# Antibody variants against a DUF3263 domain-containing protein

The target is a DUF3263 domain-containing protein from Actinomycetes: MSSASRDQLSEQERAILRLEEQRFRYSGAKDRAIRDRTGLTPTAYYQVLNALLDRQASMAYRPLLVQRLRAMRGTRRRAVRPSPSLQPSPSQEN

The starting antibody Fv, numbered sequentially along its heavy (H:) and light (L:) chains: VH: QITLKESGPTLVKPTQTLTLTCTFSGFSLSTAGIASSWIRQPPGKALEWLASITRNGHADYNPSLKSRLTVTKDTSKNQVVLTMTNMDPVDTATYYCARTKLFELDYWGQGTLVTVSS VL: DIQMTQSPSSLSTSVGDRVTITCRASQDISLDLAWYQQKPGKAPKLLIYDADLLQSGVASRFSGSGSGTDFTFTISSLQPEDVATYFCQQDLNGTYTFGQGTKLEIK

Folding the sequences together gives this model.
């Protein structure tokens, strides 16, 4: 990958941001979509997503989404604990 | 070269079941982010999405047609199959298969006209 | 459930003219909109995705803009080979709805 393209999103990174725009109605639906669209495990997906939110390319691509997700990440850092939902593995605290 | 080829009957009688096959070449249906879709276009009318199926076999259907549609795939043959039950003359249309790359329909087959009449 | 309404339904203009077609979604679809070109007897061809990104191999005279509910497709300088029907399509949540199309002709 050339140095000129390092600030641009890969297809996988675009897929991650597009998935964050989607609404998922039931348990496991998002995890299946993550595996289908990105090829990542959910754990790896959220690690990549967290890093992705800090890049200028993500802000350029989906500014309102990235602003919202950055705000939610800050709120989770100050909250007691996120709701457990249906599947939390012992991943890093948000 | 990426190609998609629809195959199946061009004439179907009312109440019969339509089965169409799409054969993909130039890429694998097992690729992450790749899915496939079926779309139809009645003569002179708008395109209508019918169904999509992901690489892991999860299918989504147009809610208005859901009870009549089944989509399946065979990744080893790079094929996707659409089945539509209880055909009616209003279902006369050109049926397309398309590749879904991420969320876009970036390659389409040539389409096949299916006429439903007695 | 998302309806896409295009305007105009048909358009006749001259080579070299700027062409503008609009598409309105019945609800907020963010940037999840694509534009297709369909020539008579042929399958649609993807031109624009994510509202404003040009598909590989597509001429730079084609462009898109907009977000939310209101979207615009533009041909900056119409060429004879651009005679076709143009469709918008939403792809929010993995379901697809197409606009009814805009038939473009040259005077």
């Amino acid at each position: 990958m050339s140095s000129a393209s390092r600030d641009q999103l890969s297809e996988q990174e675009r897929a991650i941001l597009r998935l964050e725009e989607q609404r998922f109605r039931y348990s496991g639906a998002k995890d299946r979509a993550i595996r289908d669209r990105t090829g990542l495990t959910p754990t790896a997906y959220y690690q990549v997503l967290n890093a992705l939110l800090d890049r200028q390319a993500s802000m350029a691509y989906r500014p309102l989404l990235v602003q919202r997700l950055r705000a939610m990440r800050g709120t989770r850092r100050r909250a007691v604990r996120p709701s457990p939902s249906l599947q939390p593995s012992p991943s890093q605290e948000n | 070269q990426i190609t998609l080829k629809e195959s199946g009957p061009t004439l179907v009688k009312p109440t019969q079941t339509l089965t169409l096959t799409c054969t993909f070449s130039g890429f694998s249906l097992s690729t992450a982010g790749i899915a496939s879709s079926w779309i139809r276009q009645p003569p002179g009318k708008a395109l209508e999405w019918l169904a999509s199926i992901t690489r892991n076999g999860h299918a989504d259907y147009n809610p208005s047609l859901k009870s009549r549609l089944t989509v399946t795939k065979d990744t080893s043959k790079n094929q996707v199959v659409l089945t539509m039950t209880n055909m009616d003359p209003v279902d006369t249309a050109t049926y397309y298969c398309a590749r879904t790359k991420l969320f876009e329909l970036d390659y389409w087959g040539q389409g096949t006209l299916v006429t439903v009449s007695s | 459930d998302i309806q896409m309404t295009q305007s105009p339904s048909s358009l006749s203009t001259s080579v070299g003219d700027r062409v503008t077609i609009t598409c309105r979604a019945s609800q907020d679809i963010s940037l999840d909109l694509a534009w297709y070109q369909q020539k008579p007897g042929k399958a649609p061809k993807l031109l624009i995705y994510d509202a404003d990104l040009l598909q590989s191999g597509v001429a730079s005279r084609f462009s898109g803009s907009g977000s939310g509910t209101d979207f615009t497709f533009t041909i900056s300088s119409l060429q004879p080979e651009d005679v076709a029907t143009y469709f918008c399509q939403q792809d929010l949540n993995g379901t697809y709805t197409f606009g009814q199309g805009t038939k473009l002709e040259i005077k």

All structures and binding outcomes here are predictions, untested by experiment.

## Round 1

Problem: H:Leu102 touches target Glu11 and Arg37, and H:Phe103 touches Arg18 and Arg37 (unprefixed residues are always the target's). With proline and asparagine in their respective places, does the predicted hold change?

Solution: Yes, it weakens greatly. No reliable pose emerges, perhaps because proline constrains the loop while asparagine sacrifices aromatic packing.

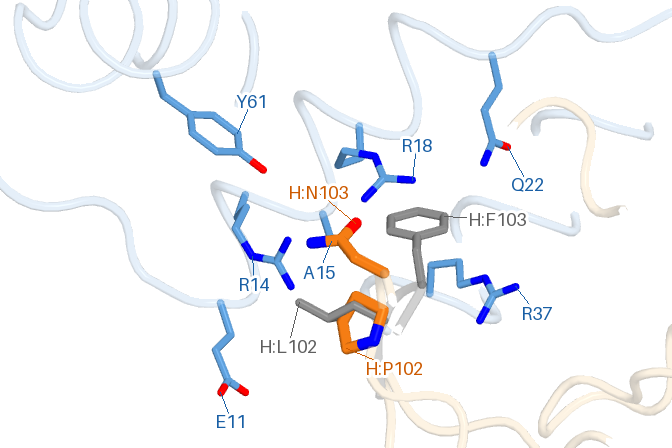
Proline at H:102 and asparagine at H:103 overlie the earlier pose near Glu11, Arg18 and Arg37, with old side chains gray, new ones orange and target residues blue. Here and below, any dashes link polar atoms that lie close in one sampled model; the text counts only contacts that most of the models share.

## Round 2

Problem: H:Ile34 has no steady target contact, and L:Leu31 rests against Arg62. Are tyrosine and lysine in their places a predicted improvement on the parent sequence, the best design so far?

Solution: No, a large step backward. The pose is uncertain, but lysine may repel Arg62, or tyrosine may disturb its own loop.

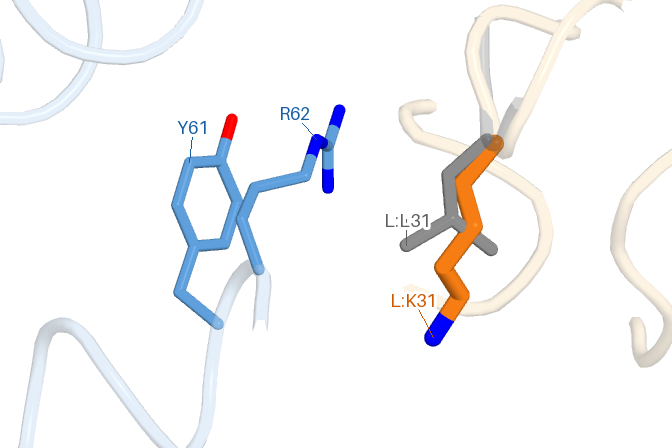
Lysine at L:31 overlies the earlier pose near Tyr61 and Arg62.

## Round 3

Problem: Take tyrosine in place of L:Leu31, which touches Arg62, and asparagine in place of L:Asp32, which salt-bridges Arg18 and Arg62 near Glu21. Is predicted binding worse?

Solution: No, it is far better, and this becomes the parent sequence. Tyrosine covers Arg62 and Pro63, while asparagine hydrogen-bonds to Arg18, Glu21 and Arg62. Broader packing and relief of repulsion from Glu21 may both contribute.

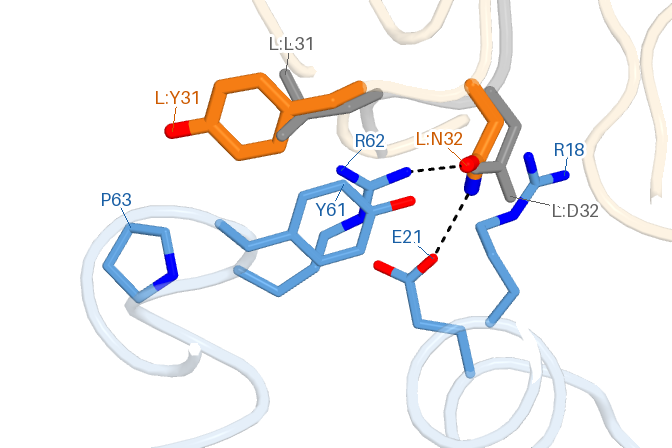
Tyrosine at L:31 and asparagine at L:32 appear with Arg18, Glu21, Arg62 and Pro63.

## Round 4

Problem: H:His58 hydrogen-bonds to Arg32, and H:Lys101 salt-bridges Glu11. With asparagine and glutamate in their places, does modelled binding match, exceed or fall short of the parent's?

Solution: It falls far short. Asparagine bonds to Asp36 instead, and glutamate puts negative charge beside Glu11, probably turning attraction into repulsion.

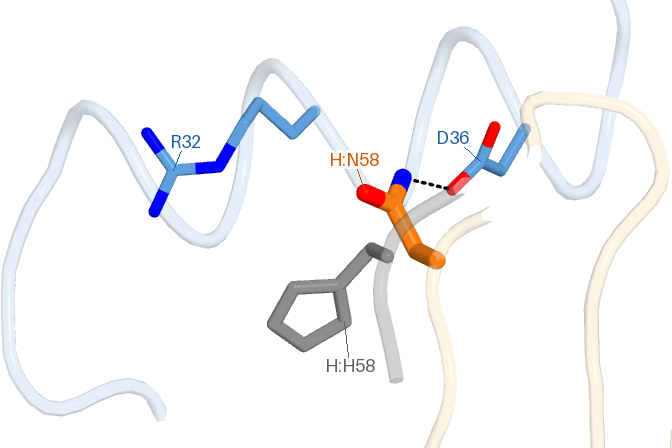
Asparagine at H:58 appears with Arg32 and Asp36.

## Round 5

Problem: L:Ser30 hydrogen-bonds to Glu21, and L:Tyr31 covers Arg62 and Pro63. If asparagine and valine take their places, does the computed grip change?

Solution: Yes, it loosens sharply. Asparagine keeps the Glu21 bond, but valine misses Pro63, and some packing elsewhere disappears. Reduced surface contact may explain the loss.

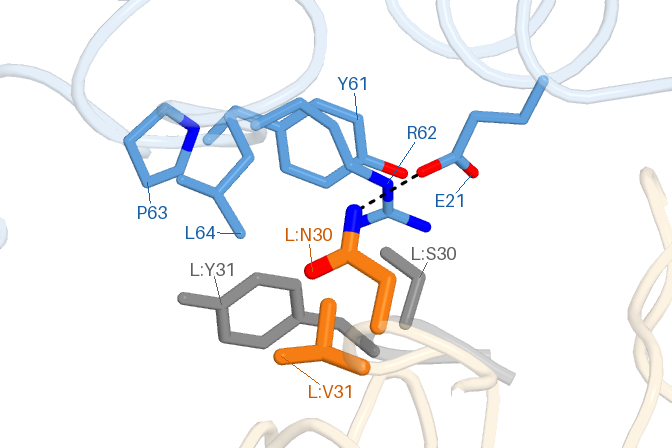
Asparagine at L:30 and valine at L:31 appear with Glu21, Arg62 and Pro63.

## Round 6

Problem: H:Asn56 hydrogen-bonds to Asp36, while L:Asp50 bonds to Tyr61 and salt-bridges Arg14, Arg18 and Arg62. Are lysine and methionine in their places a predicted improvement?

Solution: No, a step backward. The pose shifts, with lysine against Asp36 and methionine against Arg18, Glu21 and Arg62. These contacts probably cannot repay the lost salt bridges.

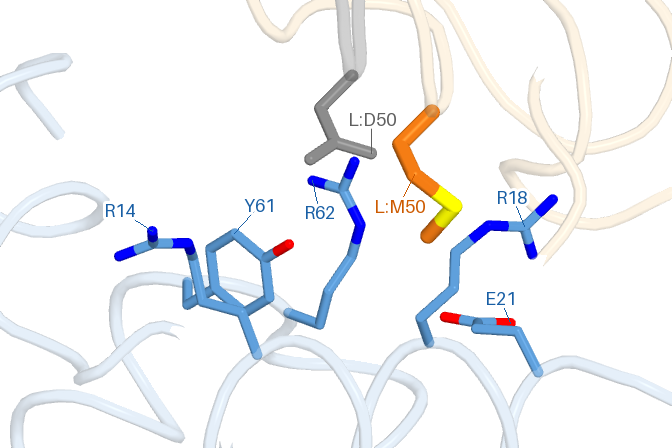
Methionine at L:50 appears with Arg14, Arg18, Glu21 and Arg62.

## Round 7

Problem: H:Arg55 bonds to the Arg35 backbone, and L:Asn32 to Arg18, Glu21 and Arg62. With tyrosine and glutamine in their places, is expected binding worse?

Solution: Yes, worse. Tyrosine keeps the backbone bond, but glutamine retains only Glu21, and H:Gly33 and H:Thr54 lose their hydrogen bonds. The replacements may upset a closely spaced polar network.

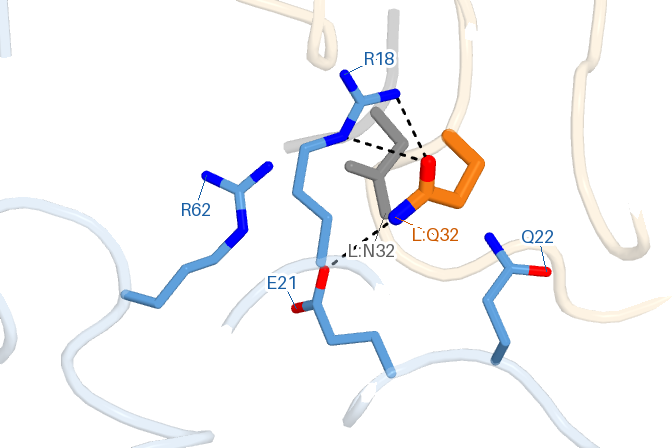
Glutamine at L:32 appears with Arg18, Glu21 and Arg62.

## Round 8

Problem: H:Gly33 bonds backbone to backbone with Asp36 and Arg37, and H:Arg55 bonds to the Arg35 backbone. With aspartate and threonine in their places, does predicted binding match, exceed or trail the parent's?

Solution: It trails by a wide margin, with no dependable pose. Aspartate may crowd the backbone pairing and repel Asp36, though threonine could also contribute.

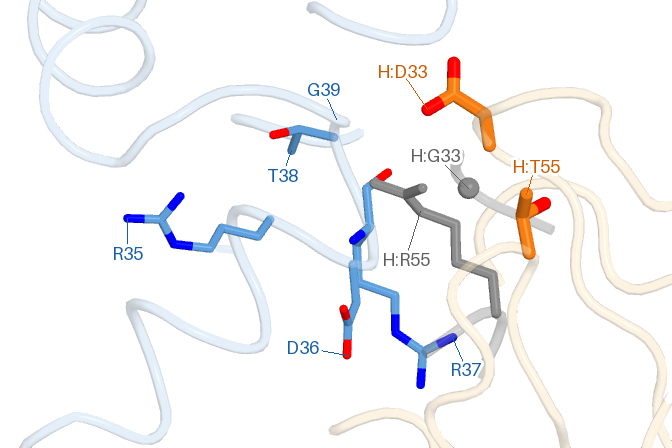
Aspartate at H:33 and threonine at H:55 appear with Arg35, Asp36 and Arg37.

## Round 9

Problem: Consider leucine in place of H:Ala32, which grazes Asp36 through Gly39, and valine in place of L:Tyr31, which covers Arg62 and Pro63. Does the modelled hold change?

Solution: Yes, it is much weaker. Leucine meets Arg37 and Thr38, valine only brushes Glu21 and Arg62, and bonds to the Arg35 and Arg37 backbones disappear. Leucine may displace its loop while valine leaves surface uncovered.

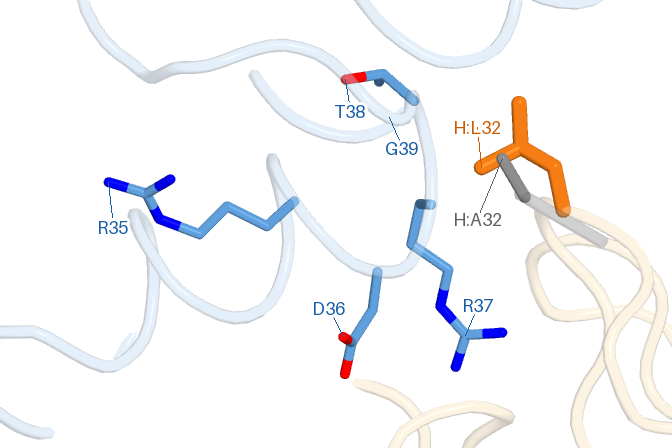
Leucine at H:32 appears with Arg37 and Thr38.

## Round 10

Problem: H:Thr54 hydrogen-bonds to Asp36, and L:Tyr31 lies against Arg62 and Pro63. Are tyrosine and leucine in their places predicted to improve on the parent sequence?

Solution: No, they are a major setback. Tyrosine touches Asp36 and Arg37 without a hydrogen bond, H:Gly33 loses its Arg37 bond, and leucine misses Pro63. The bulky ring may disturb the backbone pairing in this setting.

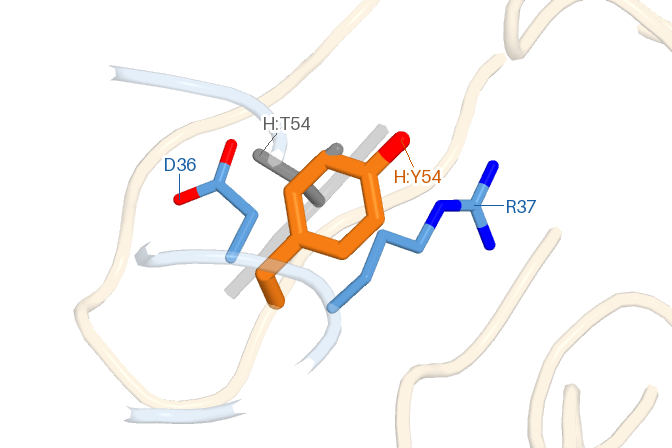
Tyrosine at H:54 appears with Asp36 and Arg37.

## Round 11

Problem: H:Ser36 has no consistent target contact, while H:Leu102 touches Glu11 and Ala15 and bonds through its backbone to Arg37. With valine and isoleucine in their places, is computed binding worse?

Solution: No, it is better, and both replacements join the parent sequence. Isoleucine keeps those contacts and adds Arg14, although H:Glu104 loses its Arg18 salt bridge. Isoleucine may fit more snugly, or valine, still off the interface, may support the fold.

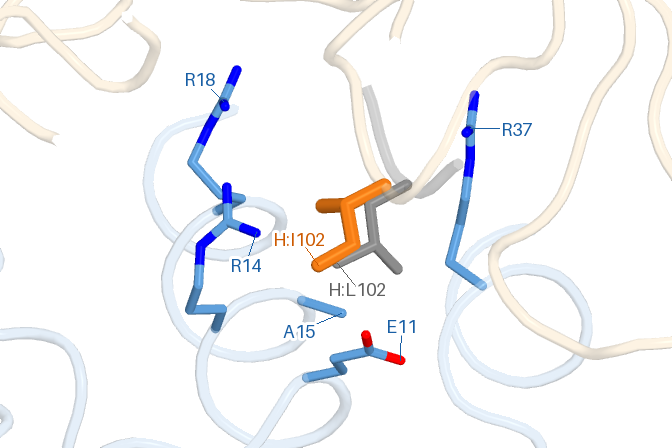
Isoleucine at H:102 appears with Glu11, Arg14, Ala15 and Arg37.

## Round 12

Problem: H:Phe103 rests against Arg18, Gln22 and Arg37, and L:Asn32 bonds to Arg18, Glu21 and Arg62. With glycine and aspartate in their places, does predicted binding match, exceed or fall short of the parent's?

Solution: It falls short. Glycine makes no lasting contact, and aspartate salt-bridges Arg18 and Arg62 but sits near Glu21. Lost packing and renewed repulsion plausibly outweigh those bridges.

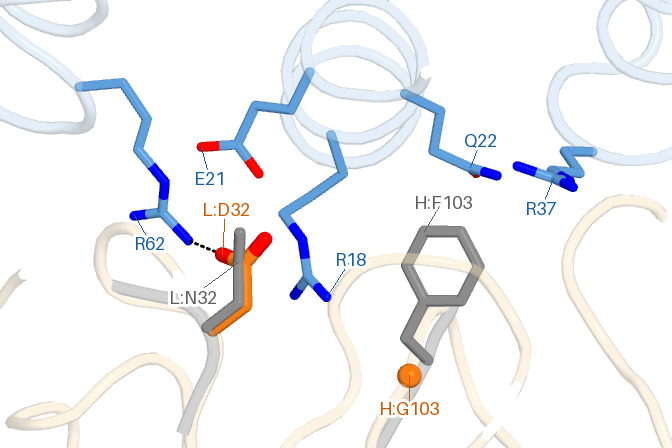
Glycine at H:103 and aspartate at L:32 appear with Arg18, Glu21, Arg37 and Arg62.

## Round 13

Problem: H:Arg55 engages Asp36 and the Arg35 backbone, while L:Asp50 engages Arg14, Arg18, Tyr61 and Arg62. If glycine and proline take their places, does the expected hold change?

Solution: Yes, it drops steeply, leaving no trustworthy pose. Both replacements remove salt-bridging side chains, which probably costs both loops their anchorage.

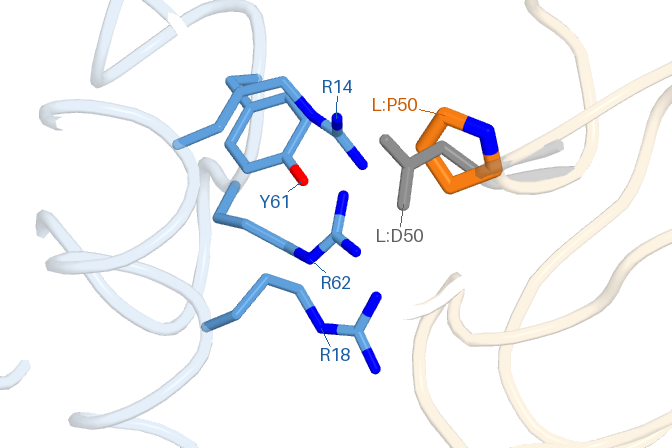
Proline at L:50 overlies the earlier pose near Arg14, Arg18, Tyr61 and Arg62.

## Round 14

Problem: Take serine in place of H:Asn56, which now rests against Asp36, and histidine in place of H:Lys101, which salt-bridges Glu11. Is this a predicted improvement?

Solution: Yes, an improvement, and it becomes the parent sequence. Serine hydrogen-bonds to Asp36, and histidine both touches and hydrogen-bonds to Glu11. Together, these bonds apparently more than offset the lost salt bridge.

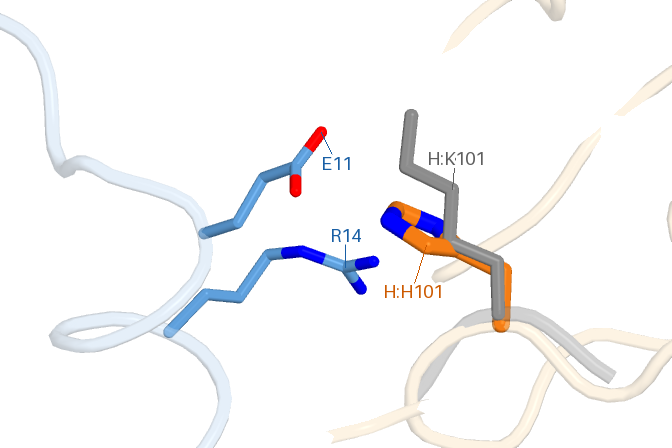
Histidine at H:101 appears with Glu11 and Arg14.

## Round 15

Problem: H:Thr54 still bonds to Asp36, and L:Tyr31 still covers Arg62 and Pro63. With tyrosine and leucine in their places on this parent, is predicted binding worse?

Solution: No, it is comparable, and the parent sequence stays. Leucine again touches only Arg62, but tyrosine now hydrogen-bonds to Arg37, and H:Gly33 keeps its pairing. The replacements adopted since round 10 may help accommodate the ring.

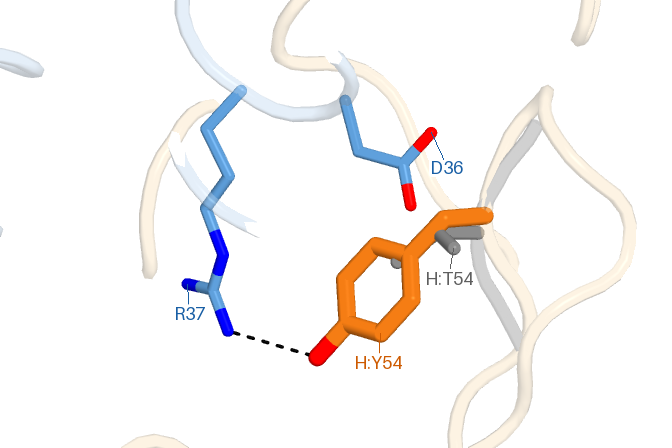
Tyrosine at H:54 appears with Asp36 and Arg37.

## What the target wants

The best design combines rounds 3, 11 and 14 and is predicted to bind far better than the start: VH: QITLKESGPTLVKPTQTLTLTCTFSGFSLSTAGIAVSWIRQPPGKALEWLASITRSGHADYNPSLKSRLTVTKDTSKNQVVLTMTNMDPVDTATYYCARTHIFELDYWGQGTLVTVSS VL: DIQMTQSPSSLSTSVGDRVTITCRASQDISYNLAWYQQKPGKAPKLLIYDADLLQSGVASRFSGSGSGTDFTFTISSLQPEDVATYFCQQDLNGTYTFGQGTKLEIK

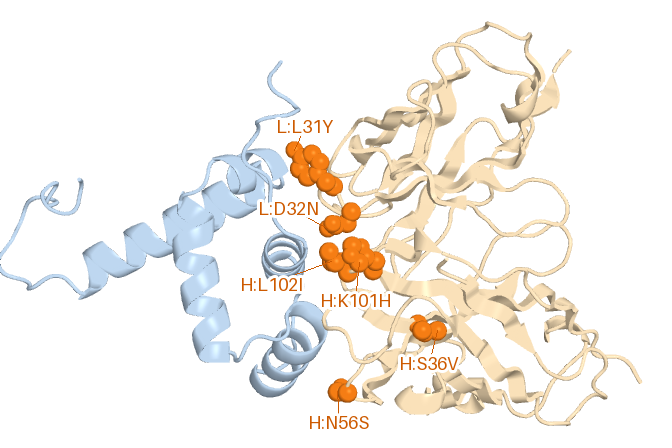
The final complex shows the target in pale blue, the binder in pale orange and the changed side chains as orange spheres.

Because replacements come in pairs, individual preferences are inferences. On the light chain, the predictions favor aspartate at L:50 among the target's arginines, but neutral asparagine at L:32, where Glu21 lies close. Tyrosine at L:31 covers Arg62 and Pro63, though leucine is tolerated in one setting.

On the heavy chain, they favor small residues at H:32 and H:33, allowing backbone pairing with Asp36 and Arg37, and hydrogen-bond donors at H:54 through H:56. Histidine at H:101 suits Glu11, while isoleucine at H:102 and phenylalanine at H:103 supply packing against the target's helices.

They disfavor acidic side chains beside Glu11, Glu21 or Asp36, proline at H:102 or L:50, and bulk that breaks the backbone pairing.